# Tuning a minibinder against an HxlR family transcriptional regulator

The target is an HxlR family transcriptional regulator with this sequence: MKRSQVDGSDNKENISDSQEPYFGYTLSIISGKWKLLIIYYLIKYGTVRYNELQRLLGKITYKTLSSTLKEMQNDGLVHREEYPQIPPKVEYSLTEKGQSLWPIIQEMCQWGENNKEK

The starting minibinder has this sequence: PPGLTLRERYDLQNEYLEAMIAIIKESGGRFSPEQRAAFDRLFAAFAQGLPEFFRQADEHARREA

Backbone model:
């Protein structure tokens, strides 16, 4: 059963007060010490091996990178691929959802440039 | 390059994000005038720092190559 009804001319301008939970969600999935940088490097380099990503990030510990990537997987942002070889290879890339964040981030960059103090 | 290292700049960008999230959580989805002002200031600082953050990330990646 559809929830929306069109039997009255009701005003829907009050929908705006529900937007904060969605904005908060978006901020939360890119928030975290390393997440924004991980997104950026996966945008630029596509698929990246675990050890390469650790090297690019610098002094991140194995434990922190692993837990951060797990969080990002759970949020649907990164894809983890294992390859059966010796030694095993693990690679990370952005999902379609993760890639969709990049145009949003670029718009924020453009806004920041346009509103920089003179 | 002058100013913050990439690591210091990323930490700063993340601090802005966490502060914005904290305001949203405190507000329950509806900002007071004080919360709105604080949020807008944090968003501006975050957004204004992003271009330099990504430029530094590119420079770092090239040095590692």
């Amino acid at each position: 059963m559809k929830r929306s009804q069109v039997d009255g001319s009701d005003n829907k301008e009050n929908i705006s007060d529900s937007q904060e939970p969605y904005f908060g969600y978006t901020l939360s999935i890119i928030s975290g010490k390393w997440k924004l940088l991980i997104i950026y490097y996966l945008i630029k380099y596509g698929t990246v091996r675990y050890n390469e990503l650790q090297r690019l990030l610098g002094k991140i510990t194995y434990k922190t990178l692993s837990s951060t990537l797990k969080e990002m997987q759970n949020d649907g942002l990164v894809h983890r691929e294992e390859y059966p070889q010796i030694p095993p290879k693990v690679e990370y890339s952005l999902t379609e959802k993760g890639q969709s964040l990049w145009p949003i981030i670029q718009e924020m960059c453009q806004w920041g440039e346009n509103n920089k103090e003179k | 390059p002058p100013g913050l290292t990439l690591r210091e700049r990323y930490d700063l960008q993340n601090e802005y994000l966490e502060a914005m999230i904290a305001i949203i959580k405190e507000s329950g989805g509806r900002f007071s005038p004080e919360q709105r002002a604080a949020f807008d200031r944090l968003f501006a600082a975050f957004a204004q720092g992003l271009p330099e953050f990504f430029r530094q990330a590119d420079e770092h990646a090239r040095r590692e190559a």

All structures and binding changes described here are computed predictions, not experimental observations.

## The middle and far end of the binder's second helix

What does F54R do, putting arginine in place of a phenylalanine in the binder's second helix?

Result: Predicted binding is much weaker. In the parent, meaning the best design so far, F54 nestles among the target's L36, Y40, W102, I105 and C109. The mutant cannot be placed reliably on the target, so its contacts are unknown, but burying a charge in this largely hydrophobic pocket is probably costly. The starting design remains the parent.

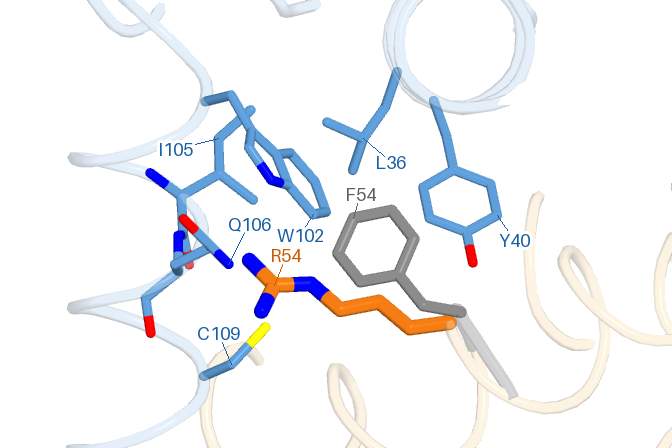
F54R is laid onto the parent's pose, with the old side chain in gray, the new one in orange, and target residues L36, Y40, W102, I105, Q106 and C109 in blue. Each close-up shows one of several predicted models, with close polar atoms joined by dashes; only those that persist from model to model count as bonds in the text.

One turn earlier on the same helix, how does the binder respond to L50W?

Result: The mutant is predicted to bind more weakly, and leucine stays. L50 lies against the target's M108 and C109, whereas the tryptophan version has no dependable bound arrangement. Both side chains are hydrophobic, so the bulk or shape of the indole ring is the likelier problem.

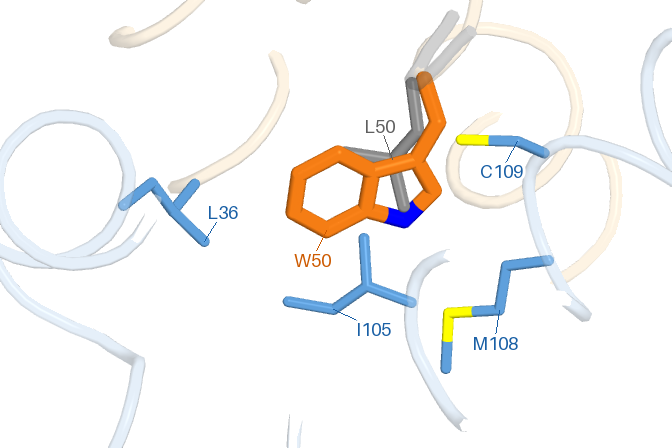
L50W is shown with target residues L36, I105, M108 and C109.

What happens when binder position 54 takes a negative charge, in F54E?

Result: Modelled binding is far weaker than the parent's. Again the phenylalanine's pocket loses its occupant, and the model settles on no trustworthy complex. Since charges of both signs fare badly, the pocket seems to call for a nonpolar side chain.

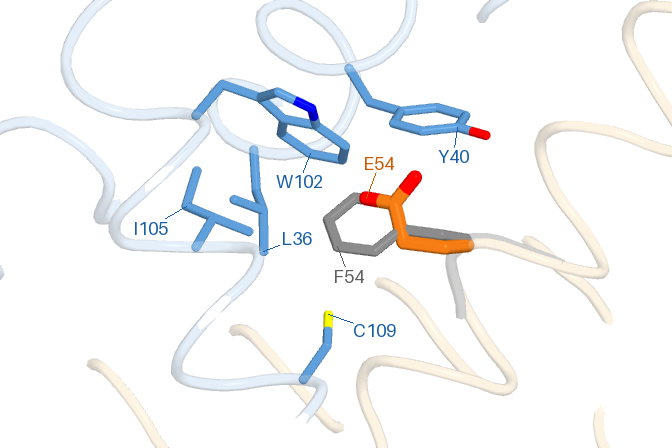
F54E is laid onto the parent's pose beside target residues L36, Y40, W102, I105 and C109.

How does D58V, which trades an acid for a small hydrophobic side chain, affect the second helix?

Result: It makes predicted binding much weaker and is dropped. The parent's D58 rests against the target's Y40 and forms a hydrogen bond with it. A valine side chain cannot make that bond, and its branching suits helices poorly. Either could matter, though the mutant's placement is too uncertain to tell.

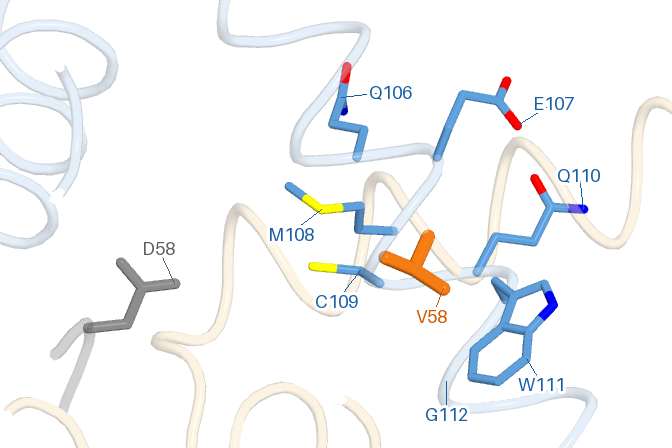
D58V is shown with the target stretch from Q106 to G112.

## Contacts along both binder helices

In the binder's first helix, what follows from reversing a charge with R7D?

Result: Predicted binding becomes much stronger, and this mutant is the new parent. R7 leans on the target's W34, whereas D7 forms a salt bridge with the target's K33. The binder's D11 now pairs with that lysine too. Binder Y10 loses a hydrogen bond to the K33 backbone and binder F54 loses touch with target L36, but swapping a positive charge for a negative one beside K33 appears to outweigh both losses.

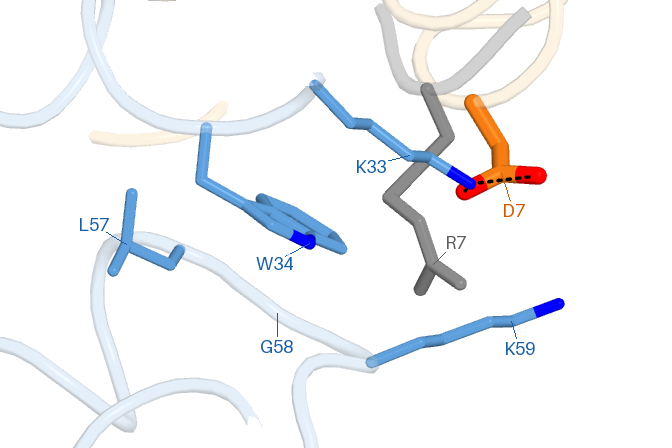
R7D is shown with target residues K33, W34, L57, G58 and K59.

With D7 in place, what is the effect of F53L in the second helix?

Result: Binding is predicted to be weaker. Leucine reaches the same target residues as phenylalanine, L36 and L37. Farther along, however, binder A61 parts from target Y41, and binder E64 loses its salt bridge and backbone hydrogen bond with target R55. The smaller side chain may change how the end of the helix sits.

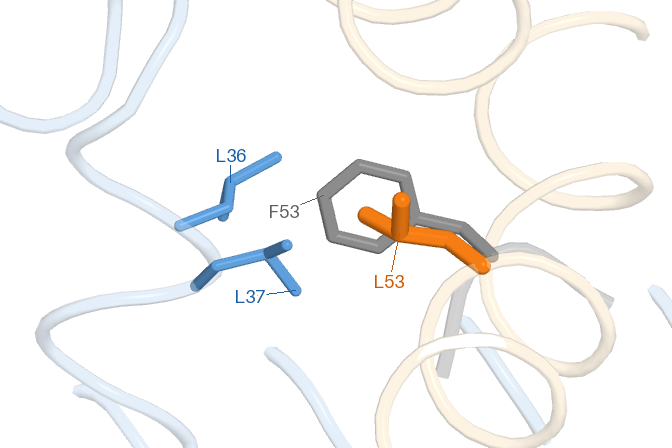
F53L is shown with target residues L36 and L37.

How does leucine's isomer fare at the same position, in F53I?

Result: Here too, computed binding is weaker than the parent's, so F53 stays. Isoleucine touches the target's L37 but misses L36. Binder F54 picks up L36 and binder H60 settles against target L56, while binder D58 and A61 stop packing against target Y40 and Y41, respectively. The rearrangement apparently cannot make up for the missing ring.

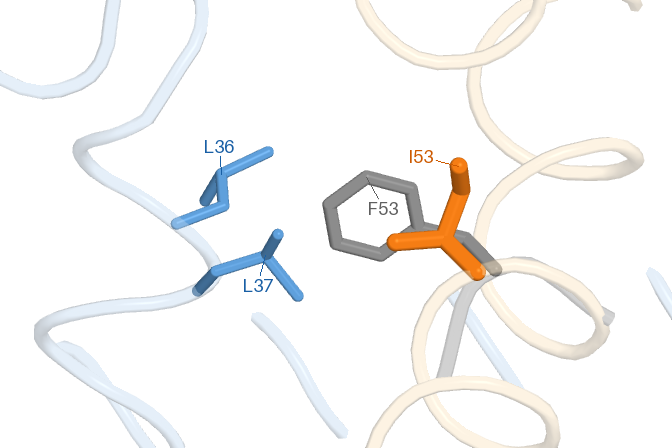
F53I is shown with target residues L36 and L37.

What comes of one replacement in each helix, I21L+E64V?

Result: The pair gives stronger predicted binding, and both replacements join D7 in the parent. L21 keeps isoleucine's contacts with the target's L27 and S28 and also reaches G24, where the lack of a side chain leaves room for close packing. V64 gives up glutamate's interactions with target R55, including the salt bridge, and lies against target L56. Better nonpolar fit is plausible at either site, but neither replacement is tested alone.

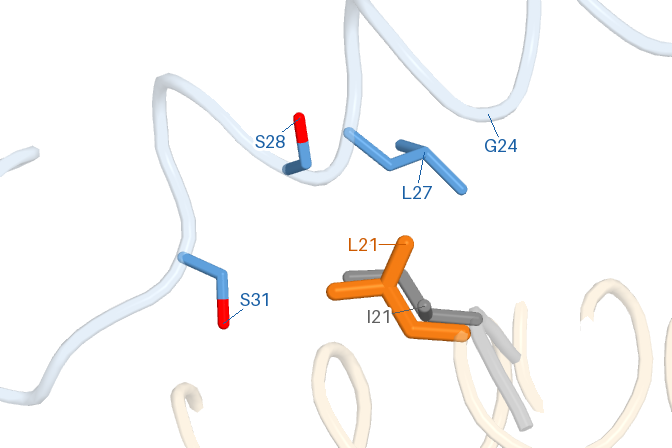
I21L is shown with target residues G24, L27, S28 and S31.

## The second helix and the target surface beneath it

What does F53L do in this updated parent?

Result: Once more, predicted binding is weaker. Leucine still meets the target's L36 and L37, and binder A61 again loses target Y41. Binder F43 gains a contact with target F23, and V64 gains a backbone hydrogen bond to target R55, without rescuing the mutant. The same outcome in different parents suggests that the broad aromatic ring itself matters.

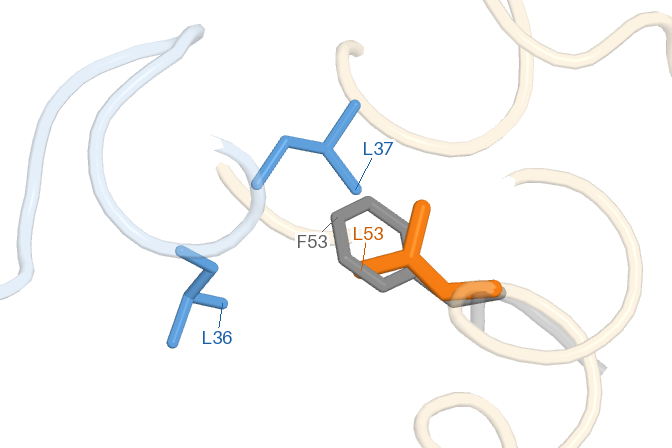
F53L is shown beside the target's L36 and L37.

How does a small nonpolar side chain serve at binder position 54, in F54V?

Result: The model predicts much weaker binding. In this parent, F54 touches the target's Y40, W102, I105 and C109, and valine retains only Y40. Binder F43 and Q48 also lose contact with target W111 and K116, respectively. Being hydrophobic is evidently not enough, and the side chain probably has to reach well into the pocket.

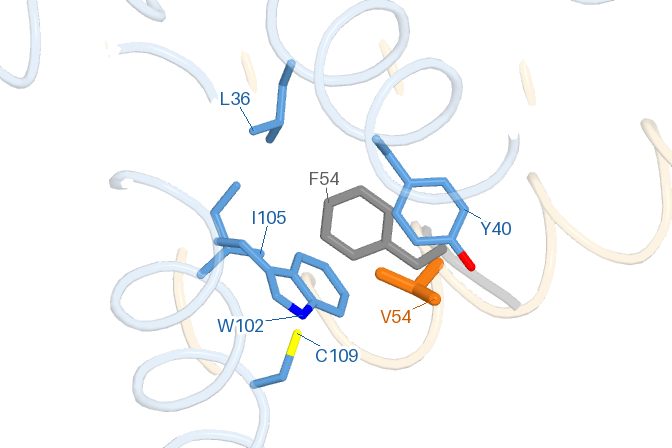
F54V is shown with target residues L36, Y40, W102, I105 and C109.

What if the acid at binder position 58 grows by one carbon, in D58E?

Result: Predicted binding is essentially unchanged, and the parent keeps aspartate. By now D58 forms a salt bridge with the target's K44 as well as its hydrogen bond to Y40. Glutamate loses the hydrogen bond but keeps the salt bridge and still rests on Y40. Set beside D58V, this suggests that an acidic side chain matters more than that particular hydrogen bond.

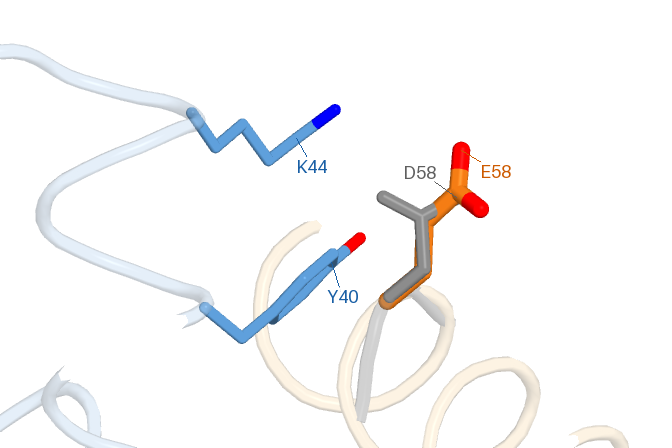
D58E is shown with target residues Y40 and K44.

Earlier in the second helix, what is the consequence of F43L?

Result: Modelled binding stays about the same, and the replacement is not adopted. F43 lies against the target's M108 and W111, while leucine only grazes M108. The reduced contact has no clear cost, so this ring seems to contribute less than those of binder F53 and F54.

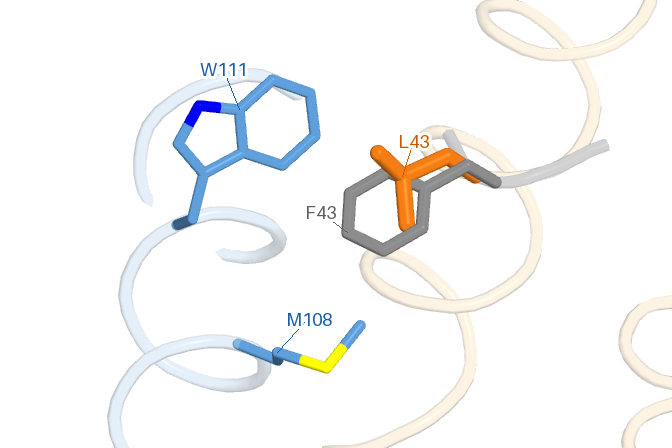
F43L is shown with target residues M108 and W111.

## Binder positions facing the target's K33, Y40 and W111 regions

How does the binder fare with Y10F+A57L, which removes a hydroxyl from the first helix and adds bulk to the second?

Result: Predicted binding is far weaker, and neither replacement is kept. F10 touches the target's K33, W34 and L37, just as tyrosine does. L57 keeps alanine's contacts with target Y40 and Y41 and adds L37. Meanwhile, binder D7 loses its salt bridge to K33, and binder D11 no longer packs against that lysine. Crowding at position 57 or disturbance around K33 could be responsible, but the effects of the two replacements cannot be separated.

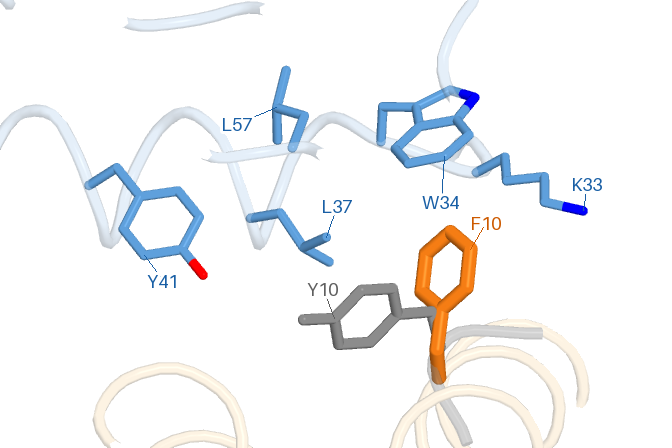
Y10F is shown with target residues K33, W34, L37, Y41 and L57.

What does Q48E do, turning an amide in the second helix into an acid?

Result: There is no appreciable change in predicted binding, so Q48 remains. Glutamate still sits against the target's G112 and K116 but lacks glutamine's hydrogen bond to the backbone of target N115. That bond may be worth little, or a negative charge near K116 may offset its loss.

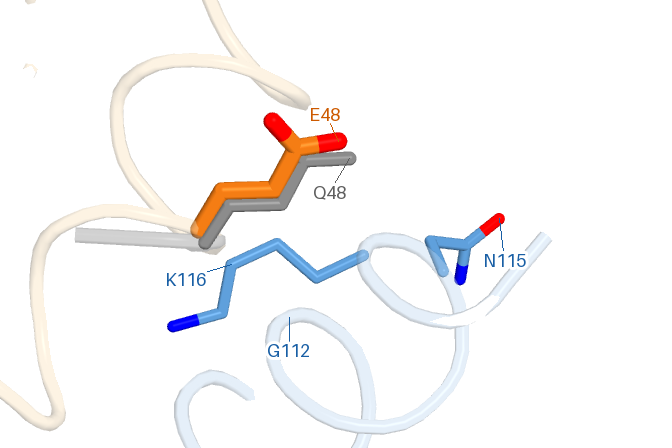
Q48E is shown with target residues G112, N115 and K116.

What happens when the second helix becomes more hydrophobic through A44V+D58L?

Result: This mutant is expected to bind much more weakly. V44 touches the target's W111, as alanine does. L58 rests against target K44 but cannot form the salt bridge, and the hydrogen bond and packing with target Y40 are gone. Losing the acid is the likelier cause, given D58V, although a cost from A44V cannot be excluded.

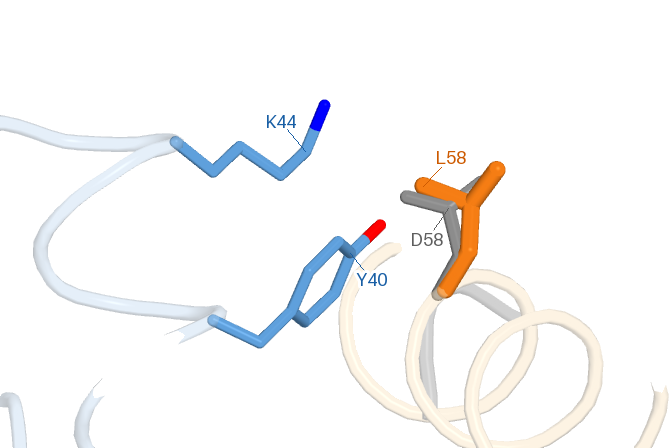
D58L is shown with target residues Y40 and K44.

How does isoleucine, one carbon larger than valine, perform in F54I?

Result: Computed binding is weaker, though the drop is smaller than with F54V. Isoleucine holds on to the target's Y40 and W102 but loses I105 and C109. Among the nonpolar side chains tried here, the predictions seem to follow how fully the pocket is filled, and phenylalanine stays.

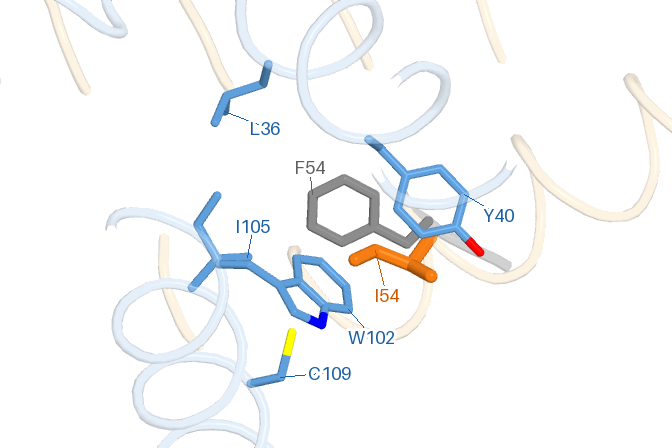
F54I is shown with target residues L36, Y40, W102, I105 and C109.

What is the effect of removing the whole ring at binder position 10, with Y10A?

Result: Predicted binding is stronger, and A10 enters the parent. Tyrosine touches the target's K33, W34 and L37, while alanine touches only K33. Elsewhere, R30 in the binder's loop comes against target D17, and binder V64 gains a backbone hydrogen bond to target R55. That bond also appears in several mutants with weaker predicted binding, so it is unlikely to be the reason. A small side chain may let the binder settle more comfortably, but the local contacts do not explain the gain.

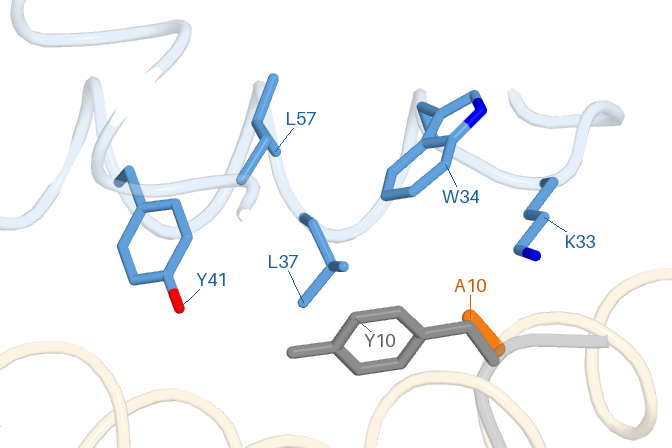
Y10A is shown with target residues K33, W34, L37, Y41 and L57.

With A10 carried forward, how does the second helix take F43I?

Result: The model predicts about the same binding, and the parent keeps F43. Phenylalanine here touches only the target's M108, while isoleucine reaches F23 as well. Binder R55 gains a salt bridge with target E113, but binder R30 loses its pairing with target D17 and binder Q48 loses contact with target G112. These shifts may roughly cancel, and, as with F43L, the position appears tolerant of a sizeable aliphatic side chain.

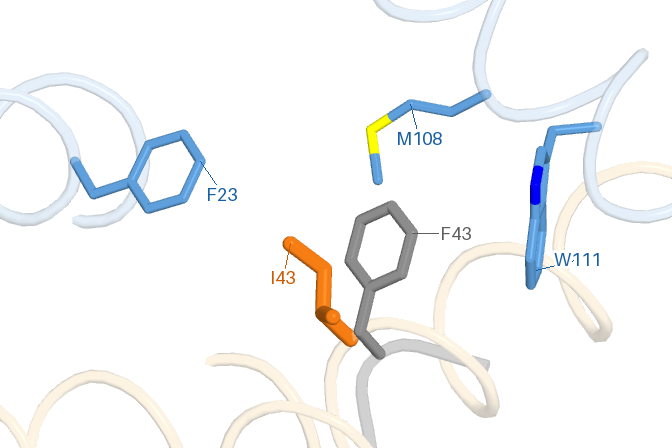
F43I is shown with target residues F23, M108 and W111.

## The whole interface

The best design overall is R7D+Y10A+I21L+E64V, with much stronger predicted binding than the starting design and a confidently modelled interface. Its sequence is: PPGLTLDERADLQNEYLEAMLAIIKESGGRFSPEQRAAFDRLFAAFAQGLPEFFRQADEHARRVA

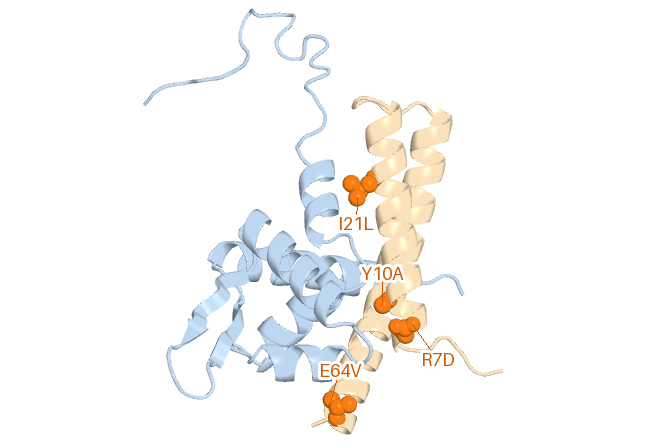
The final complex is shown with the target in pale blue, the binder in pale orange, and the side chains of R7D, Y10A, I21L and E64V as orange spheres.

Against this target, the predictions favor a hydrophobic core on the binder's second helix. Position 54 does best with phenylalanine, filling the pocket formed by the target's L36, Y40, W102, I105 and C109. Position 53 also prefers phenylalanine, lying over target L36 and L37, and position 50 prefers leucine to tryptophan beside target M108 and C109. Binder position 43 accepts phenylalanine, leucine or isoleucine, and position 48 accepts glutamine or glutamate.

Around that core, the predictions favor acids facing the target's lysines: aspartate at binder position 7, joined by D11, for K33, and aspartate or glutamate at binder position 58 for K44. Alanine is preferred to tyrosine at binder position 10, and the binder's L21 and V64 are favored as a pair. The changes to avoid are a charged or smaller side chain at 54, leucine or isoleucine at 53, tryptophan at 50, a hydrophobic replacement for the acid at 58, and the combination Y10F+A57L.